Target (putidaredoxin, a bacterial iron-sulfur electron carrier): MSQEIILHYKSADGTIRTVDARVGDSVMDTAVQNDVDEVVAECGGSLICATCHVYLDESTAALFAEPDDMELEMLEGVAAERRENSRLSCQLIIKPELAGHTIETPERQ

Starting design (a 69-residue helical minibinder): SRYRRLMRRVLRRYGYSDRQAERFIRRAERQMRRIARALGLSPREYERLQERMYDWQVRNMRAYHARRQ

Here is the predicted structure of the unmutated complex.
């Protein structure tokens, strides 16, 4: 059976949604499964689009490889503000070390 | 366009309704237009972006479905 961890999603207004996340799922998969609207409201939960855009603080970002060239190009097309710490959540595979971390979701566009 | 034809076919294979597929495609096209504006892409470069977007989205769909088995 897959390990589950606790993961937090923080919206632009400061509201925190806490969910159980399954190791091996992506951060996007988890957001869709728990109806975190800011991440994947209209994509049906499986594909790369501007709505899977999230921000990671330094400690969280350190858990993942840097984005590849394709992710960087896709990030040029996000609807919300692109920041240095912008990622596409579909590329972030949940690992045990992510337990208790917070994923910031962008303002809805 | 070729992107729309190819992607609609793939989305149908994964069980999307025509309405869901159209919504997906319109969102992807908006994203590609934003990229094109940000990077100043020519029409030819935009067509190449569409090809890369298709390939990337298909890879991600396959990975998503593989994880859910």
């Amino acid at each position: 059976m897959s390990q589950e961890i606790i993961l937090h999603y923080k919206s632009a207004d400061g509201t925190i949604r806490t969910v159980d996340a399954r190791v091996g799922d992506s951060v996007m998969d988890t957001a869709v499964q728990n109806d975190v609207d800011e991440v994947v409201a209209e994509c049906g939960g499986s594909l790369i689009c501007a709505t899977c855009h999230v921000y990671l603080d330094e400690s969280t970002a350190a858990l993942f490889a840097e984005p590849d060239d394709m992710e960087l190009e896709m990030l040029e097309g996000v609807a919300a503000e692109r920041r240095e710490n912008s990622r596409l959540s579909c590329q972030l595979i949940i690992k045990p070390e992510l337990a208790g971390h917070t994923i910031e979701t962008p303002e809805r566009q | 366009s070729r992107y729309r034809r190819l992607m609609r076919r793939v989305l149908r294979r994964y069980g999307y309704s025509d309405r869901q597929a159209e919504r997906f495609i319109r969102r992807a096209e908006r994203q590609m237009r934003r990229i094109a504006r940000a990077l100043g892409l020519s029409p030819r470069e935009y067509e190449r972006l569409q090809e890369r977007m298709y390939d990337w989205q298909v890879r991600n769909m396959r990975a998503y479905h593989a994880r859910r088995q």

The site on the target combined exposed nonpolar side chains with acidic ones. A loop carrying Leu47, Ile48, Ala50 and Thr51 lay beside a helix carrying Met70, Met74 and Gly77, with Asp29, Glu42, Glu73 and Glu76 around them. The binder faced this surface with its second and third helices. All structures and binding effects described here were computed, and none was measured experimentally.

## Variant 1: positions 10, 24, 31 and 57

The starting design received four substitutions: valine 10 to alanine, phenylalanine 24 to isoleucine, glutamine 31 to leucine and glutamine 57 to asparagine. Binder Phe24 had rested on target Leu47, and Gln31 had hydrogen-bonded to the backbone of target Ala50 and Met74. The other two had little or no contact.

The variant was predicted to bind better and became the current lead. Ile24 met target Ile48, and Leu31 lay against target Thr51 and Gly77. Elsewhere, binder Arg59 gained a salt bridge to target Asp68 and a hydrogen bond to Gln91. The helices may have settled into a better fit, but no single substitution could be credited.

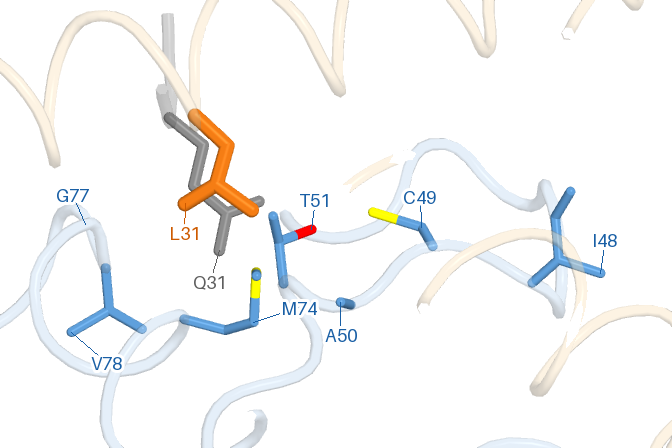
Binder glutamine 31 (gray) to leucine (orange), with target residues including Ala50, Thr51, Met74 and Gly77 in blue. Here and below, any dashes link polar atoms that lie close in one sampled model; only those that persist from model to model count as bonds in the text.

## Variant 2: position 38

Alanine 38, which only grazed target Glu76, was changed to phenylalanine. This was predicted to weaken binding greatly and was dropped. The ring lay against Glu76, and binder Leu31 gained contact with target Met74, so the contacts did not explain the loss.

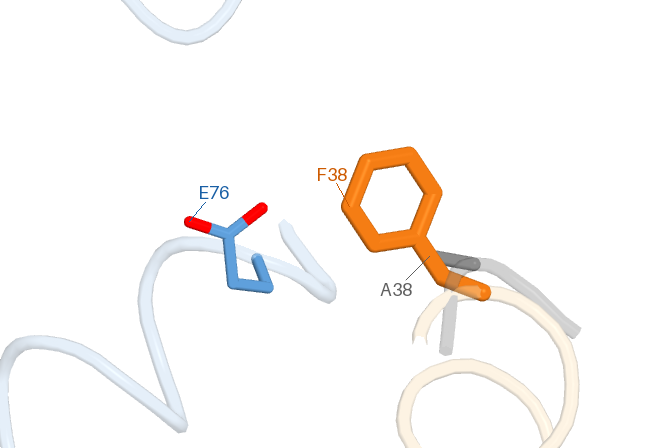
Binder alanine 38 to phenylalanine, beside target Glu76.

## Variant 3: positions 23, 24, 35 and 61

This variant combined arginine 23 to tyrosine, isoleucine 24 to leucine, isoleucine 35 to methionine and methionine 61 to glutamine. Arg23 had brushed target Gly44, Ile24 and Met61 had both touched target Ile48, and Ile35 had covered target Glu73 and Met74.

The set was expected to hurt binding badly, so the lead stood. The binder could not be placed reliably on the target. Disturbing nonpolar contacts on both the target's loop and its helix was one possible cause.

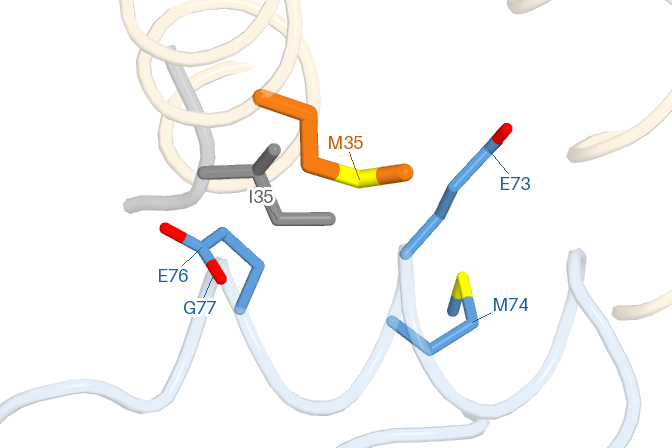
Binder isoleucine 35 to methionine, with target Glu73, Met74, Glu76 and Gly77.

## Variant 4: positions 34, 53 and 60

The substitutions were arginine 34 to alanine, methionine 53 to leucine and asparagine 60 to aspartate. Arg34 had hydrogen-bonded to the backbone of target Gly77, Met53 had leaned on target Met74, and Asn60 had hydrogen-bonded to target Gln91.

Together they were predicted to diminish binding sharply and were discarded. No dependable bound structure emerged. Alanine cannot replace arginine's side-chain hydrogen bond, and aspartate brings negative charge toward an acidic surface, so either could have contributed.

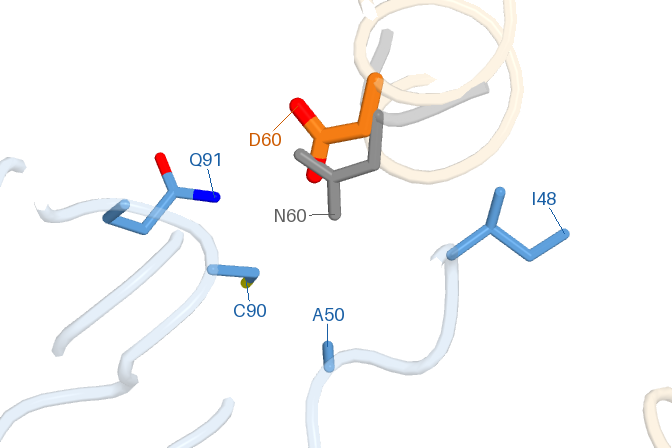
Binder asparagine 60 to aspartate, overlaid on the lead's pose, with target Ile48, Ala50, Cys90 and Gln91.

## Variant 5: position 34

Here arginine 34 to phenylalanine was tested alone. Besides its backbone hydrogen bond, the arginine had lain along target Gly77 and Ala79.

The variant was predicted to bind far worse and was not kept. Phe34 still touched Gly77 but lost the hydrogen bond and the Ala79 contact, and binder Arg59 lost its bond to target Gln91. Carbonyls at the end of a helix, where Gly77 sat, make good partners for a positively charged donor, which probably explained the preference for arginine.

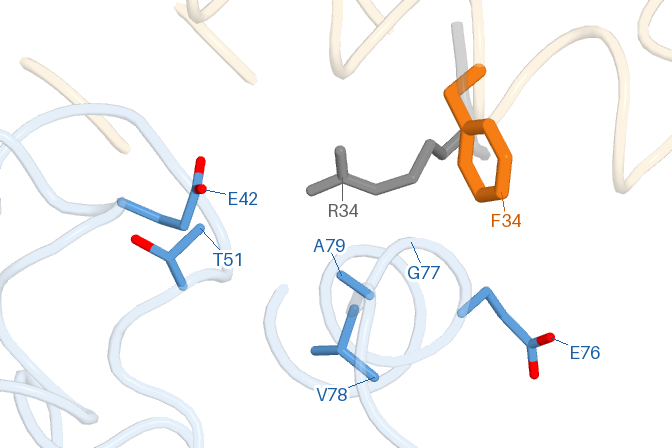
Binder arginine 34 to phenylalanine, near target Glu42, Gly77 and Ala79.

## Variant 6: positions 16, 24 and 64

Tyrosine 16 to tryptophan came with isoleucine 24 to threonine and tyrosine 64 to threonine. Tyr16, in a binder loop, had skimmed target Ile48, which Ile24 touched more fully. Tyr64 had rested on target Asp29 and Leu47.

These substitutions were predicted to weaken binding severely, leaving the lead unchanged. The modelled complex was too uncertain to read, but the small, polar threonines may have covered the target's Leu47 and Ile48 poorly.

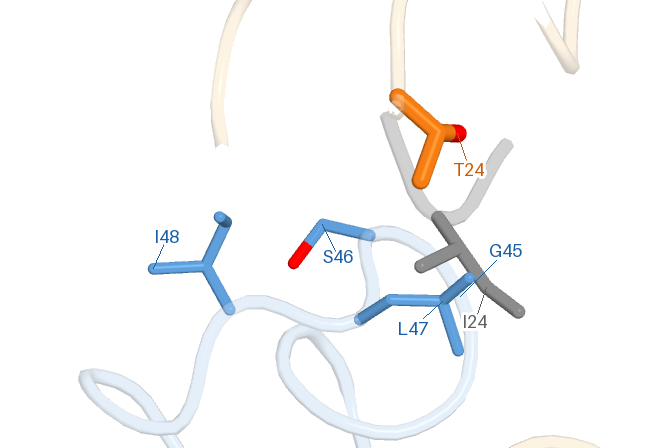
Binder isoleucine 24 to threonine, with the target loop from Gly45 to Ile48.

## Variant 7: position 39

Leucine 39, on the second helix and in contact with target Glu76, was changed to lysine. The substitution was predicted to strengthen binding and entered the current lead.

Lys39 formed a salt bridge with target Glu73, and binder Leu31 picked up target Met74. A flexible, positive side chain likely suited this pair of glutamates better than a purely nonpolar one.

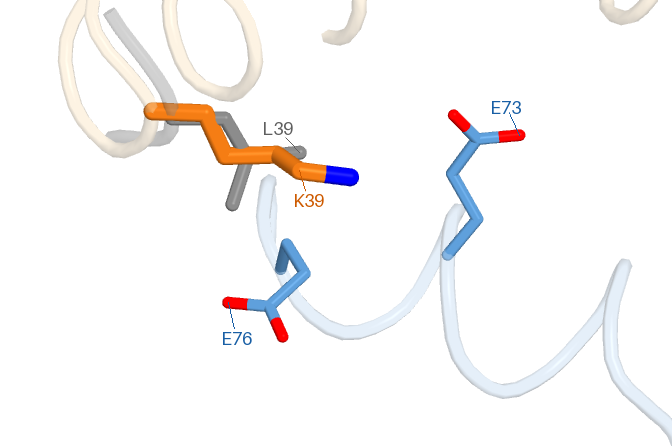
Binder leucine 39 to lysine, with target Glu73 and Glu76.

## Variant 8: positions 3, 27 and 28

This variant carried tyrosine 3 to phenylalanine, arginine 27 to alanine and alanine 28 to serine. Only Arg27 had engaged the target steadily, hydrogen-bonding to the backbone of Glu42 and lying over Cys43 and Gly44.

The combination was predicted to boost binding, and all three were carried forward. Ala27 hardly reached the target, and Phe3 and Ser28 made no lasting contact. However, binder Arg30 now formed both a backbone hydrogen bond and a salt bridge with target Glu42. Removing one arginine may have made room for a better-placed neighbor, though that substitution was not tested alone.

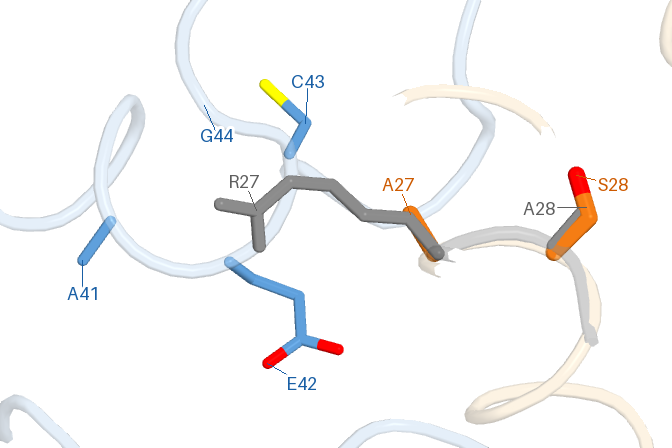
Binder arginine 27 to alanine and alanine 28 to serine, with target Ala41 through Gly44.

## Variant 9: positions 11, 23 and 30

Leucine 11 to glycine was combined with arginine 23 to phenylalanine and arginine 30 to glutamate. Leu11 had grazed target Ile48, Arg23 had hydrogen-bonded to the backbone of target Gly44, and Arg30 had held target Glu42.

The variant was predicted to bind worse and was set aside. Phe23 spread over target Cys43, Gly44 and Ser46 without the hydrogen bond. Glu30 found no steady partner, and a salt bridge between binder Arg34 and Glu42 also disappeared. Reversing a charge beside Glu42 plausibly contributed, and glycine may have loosened the first helix.

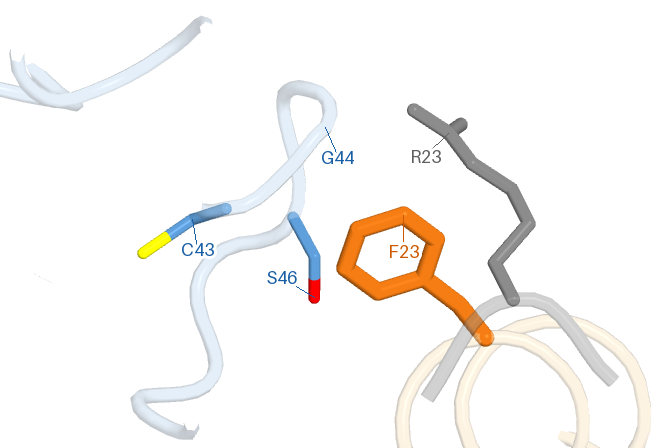
Binder arginine 23 to phenylalanine, with target Cys43, Gly44 and Ser46.

## Variant 10: positions 24, 28, 30 and 50

The substitutions were isoleucine 24 to valine, serine 28 to histidine, arginine 30 to glutamate and glutamine 50 to glutamate. Ile24 had touched target Ser46 and Ile48, and Arg30 had paired with target Glu42. The other two had no stable contacts.

This set was expected to hurt binding greatly and was not adopted. His28 reached target Ala50, but Val24 scarcely met Ile48, and the salt bridges to Glu42 vanished again. The shorter side chain and added negative charge probably outweighed the new contacts.

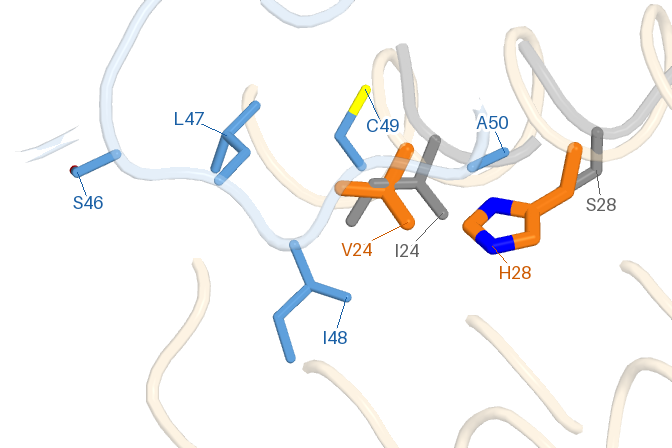
Binder isoleucine 24 to valine and serine 28 to histidine, with target Ser46 through Ala50.

## Variant 11: positions 27, 31, 52 and 53

Alanine 27 to histidine and leucine 31 to asparagine accompanied arginine 52 to alanine and methionine 53 to alanine. Ala27 had sat at the fringe of the interface, Leu31 and Met53 had both touched target Met74, and Arg52 had formed a salt bridge with target Glu73.

The variant was predicted to bind much worse, so the lead remained. His27 met target Cys49 and Thr51, but Asn31 kept only target Gly77, and the new alanines barely reached the target helix. Uncovering Met74 while losing the Glu73 pairing was a likely cost.

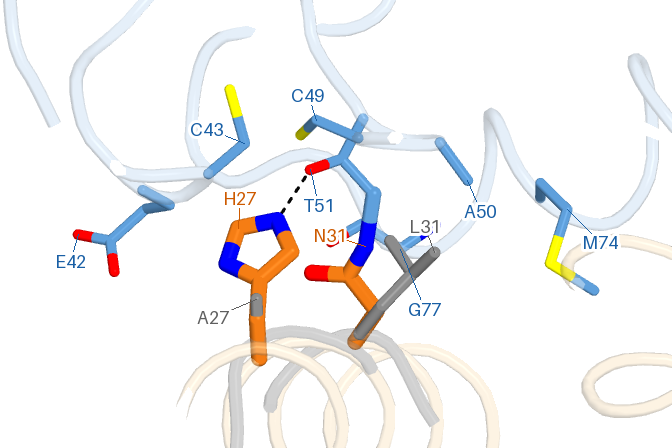
Binder leucine 31 to asparagine and alanine 27 to histidine, near target Cys49, Thr51, Met74 and Gly77.

## Variant 12: positions 23, 24, 34 and 53

This variant joined arginine 23 to asparagine, isoleucine 24 to phenylalanine, arginine 34 to leucine and methionine 53 to proline. The arginines had bonded to the target backbone at Gly44 and Gly77, while Ile24 and Met53 had covered target Ile48 and Met74, respectively.

The set was predicted to diminish binding drastically and was rejected. It gave no trustworthy binding geometry. Proline may have distorted the third helix, compounding the removal of Arg34.

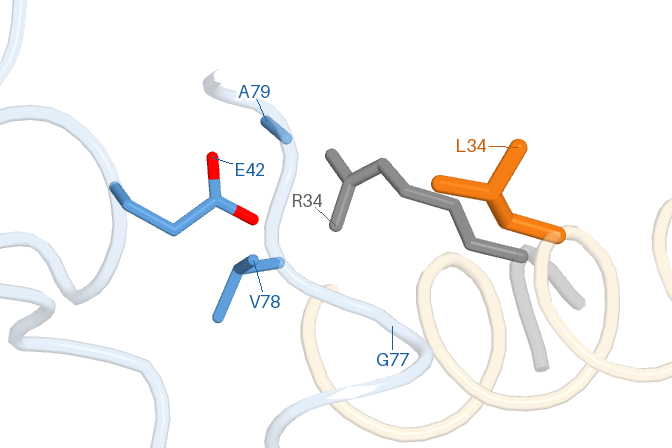
Binder arginine 34 to leucine, overlaid on the lead's pose, with target Glu42, Gly77, Val78 and Ala79.

## Variant 13: position 56

Tryptophan 56 to arginine was the sole substitution. From the third helix, the tryptophan had nestled among target Ala50, Met70, Glu71, Met74, Leu88 and Gln91.

It was predicted to weaken binding greatly, and the lead kept its tryptophan. The binder no longer had a well-defined position on the target. This suggested that the broad ring anchored it in a largely nonpolar pocket, which a flexible, charged side chain would fill poorly.

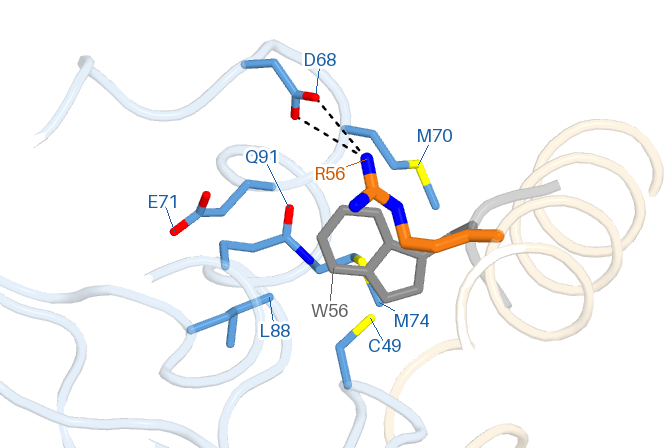
Binder tryptophan 56 to arginine, among target Met70, Glu71, Met74, Leu88 and Gln91.

## Variant 14: positions 34, 52, 60 and 61

The substitutions were arginine 34 to tyrosine, arginine 52 to isoleucine, asparagine 60 to histidine and methionine 61 to leucine. In that order, the old residues had engaged target Glu42 and Gly77, Glu73, Gln91, and Ile48.

They were expected to hurt binding severely, and none was retained. New contacts could not be assigned with confidence, but removing two salt-bridging arginines was a plausible cause.

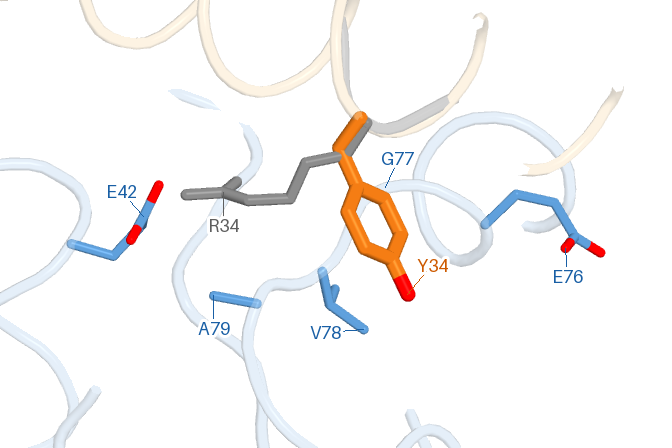
Binder arginine 34 to tyrosine, overlaid on the lead's pose, near target Glu42, Gly77 and Ala79.

## Variant 15: position 31

Leucine 31, which lay against target Thr51, Met74 and Gly77, was changed to threonine. Binding was predicted to stay about the same, and the lead kept leucine.

Thr31 touched only Gly77, so leucine's extra contacts appeared dispensable. This also cautioned against attributing the outcomes of variants 1 and 11 to position 31 alone.

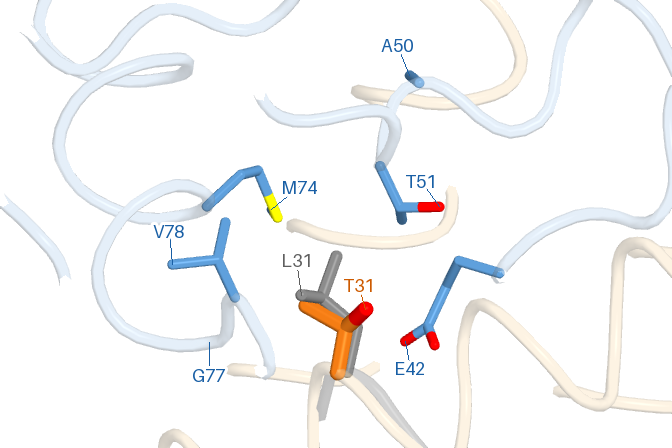
Binder leucine 31 to threonine, near target Thr51, Met74 and Gly77.

## Variant 16: positions 52, 59, 61 and 64

The third helix received arginine 52 to glutamate, arginine 59 to lysine, methionine 61 to phenylalanine and tyrosine 64 to asparagine. The arginines had paired with target Glu73 and Asp68, Met61 had touched target Ile48, and Tyr64 had covered target Asp29, Leu47 and Ile48.

The variant was predicted to bind far worse and was dropped. Glu52 touched target Met70 but sat near the like charge of Glu73. Lys59 and Phe61 had no steady contacts, and Asn64 only skimmed Leu47. Repulsion and lost packing probably acted together.

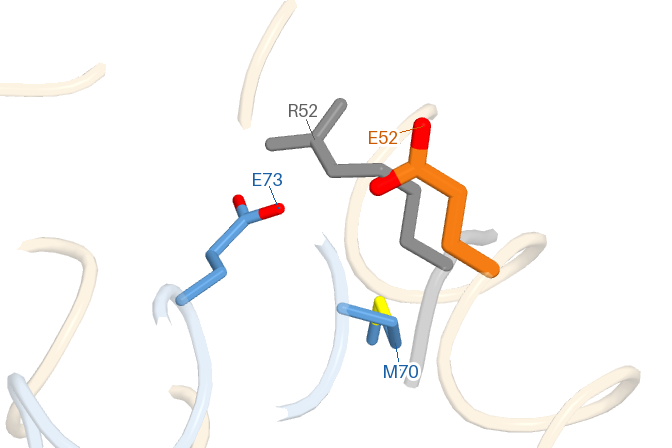
Binder arginine 52 to glutamate, with target Met70 and Glu73.

## The best design and what the predictions favored

Variant 8 was the best overall and was predicted to bind far better than the start, with a confidently modelled interface. It accumulated binder Phe3, Ala10, Ile24, Ala27, Ser28, Leu31, Lys39 and Asn57.

Final sequence: SRFRRLMRRALRRYGYSDRQAERIIRASERLMRRIARAKGLSPREYERLQERMYDWNVRNMRAYHARRQ

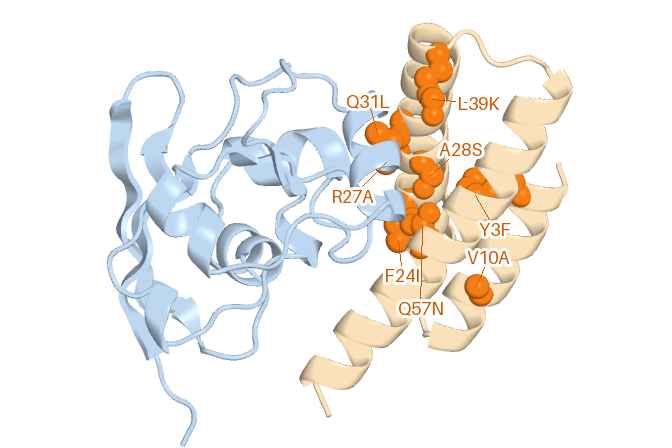
The final complex, with the target in pale blue, the binder in pale orange and side chains that differ from the start as orange spheres.

The predictions favored a nonpolar center ringed by positive charge. Single substitutions gave the clearest support to binder Trp56, a large aromatic against target Met70, Met74 and Leu88, and to Arg34, a charged donor reaching target Gly77 and Glu42. Binder Ile24, Met61 and Tyr64 covered target Ile48, while Ile35 and Met53 covered Met74. Sizeable hydrophobic side chains appeared preferred at these positions, although they were only changed in groups. Position 31 accepted either leucine or threonine.

Around the rim, the favored design paired binder Arg30 with target Glu42, Arg52 with Glu73, Arg59 with Asp68, and Arg67 and Arg68 with the Asp25 and Asp29 patch. Binder Arg23 and Asn60 added hydrogen bonds to target Gly44 and Gln91. Lysine was preferred to leucine at position 39, though its salt bridge was not among the final contacts. Not every arginine was needed, since Arg27 was replaced in an improved variant.

The predictions argued against phenylalanine at binder positions 34 and 38 and arginine at 56. Less directly, they disfavored acidic residues at 30, 52 and 60, and small or helix-breaking residues at 53.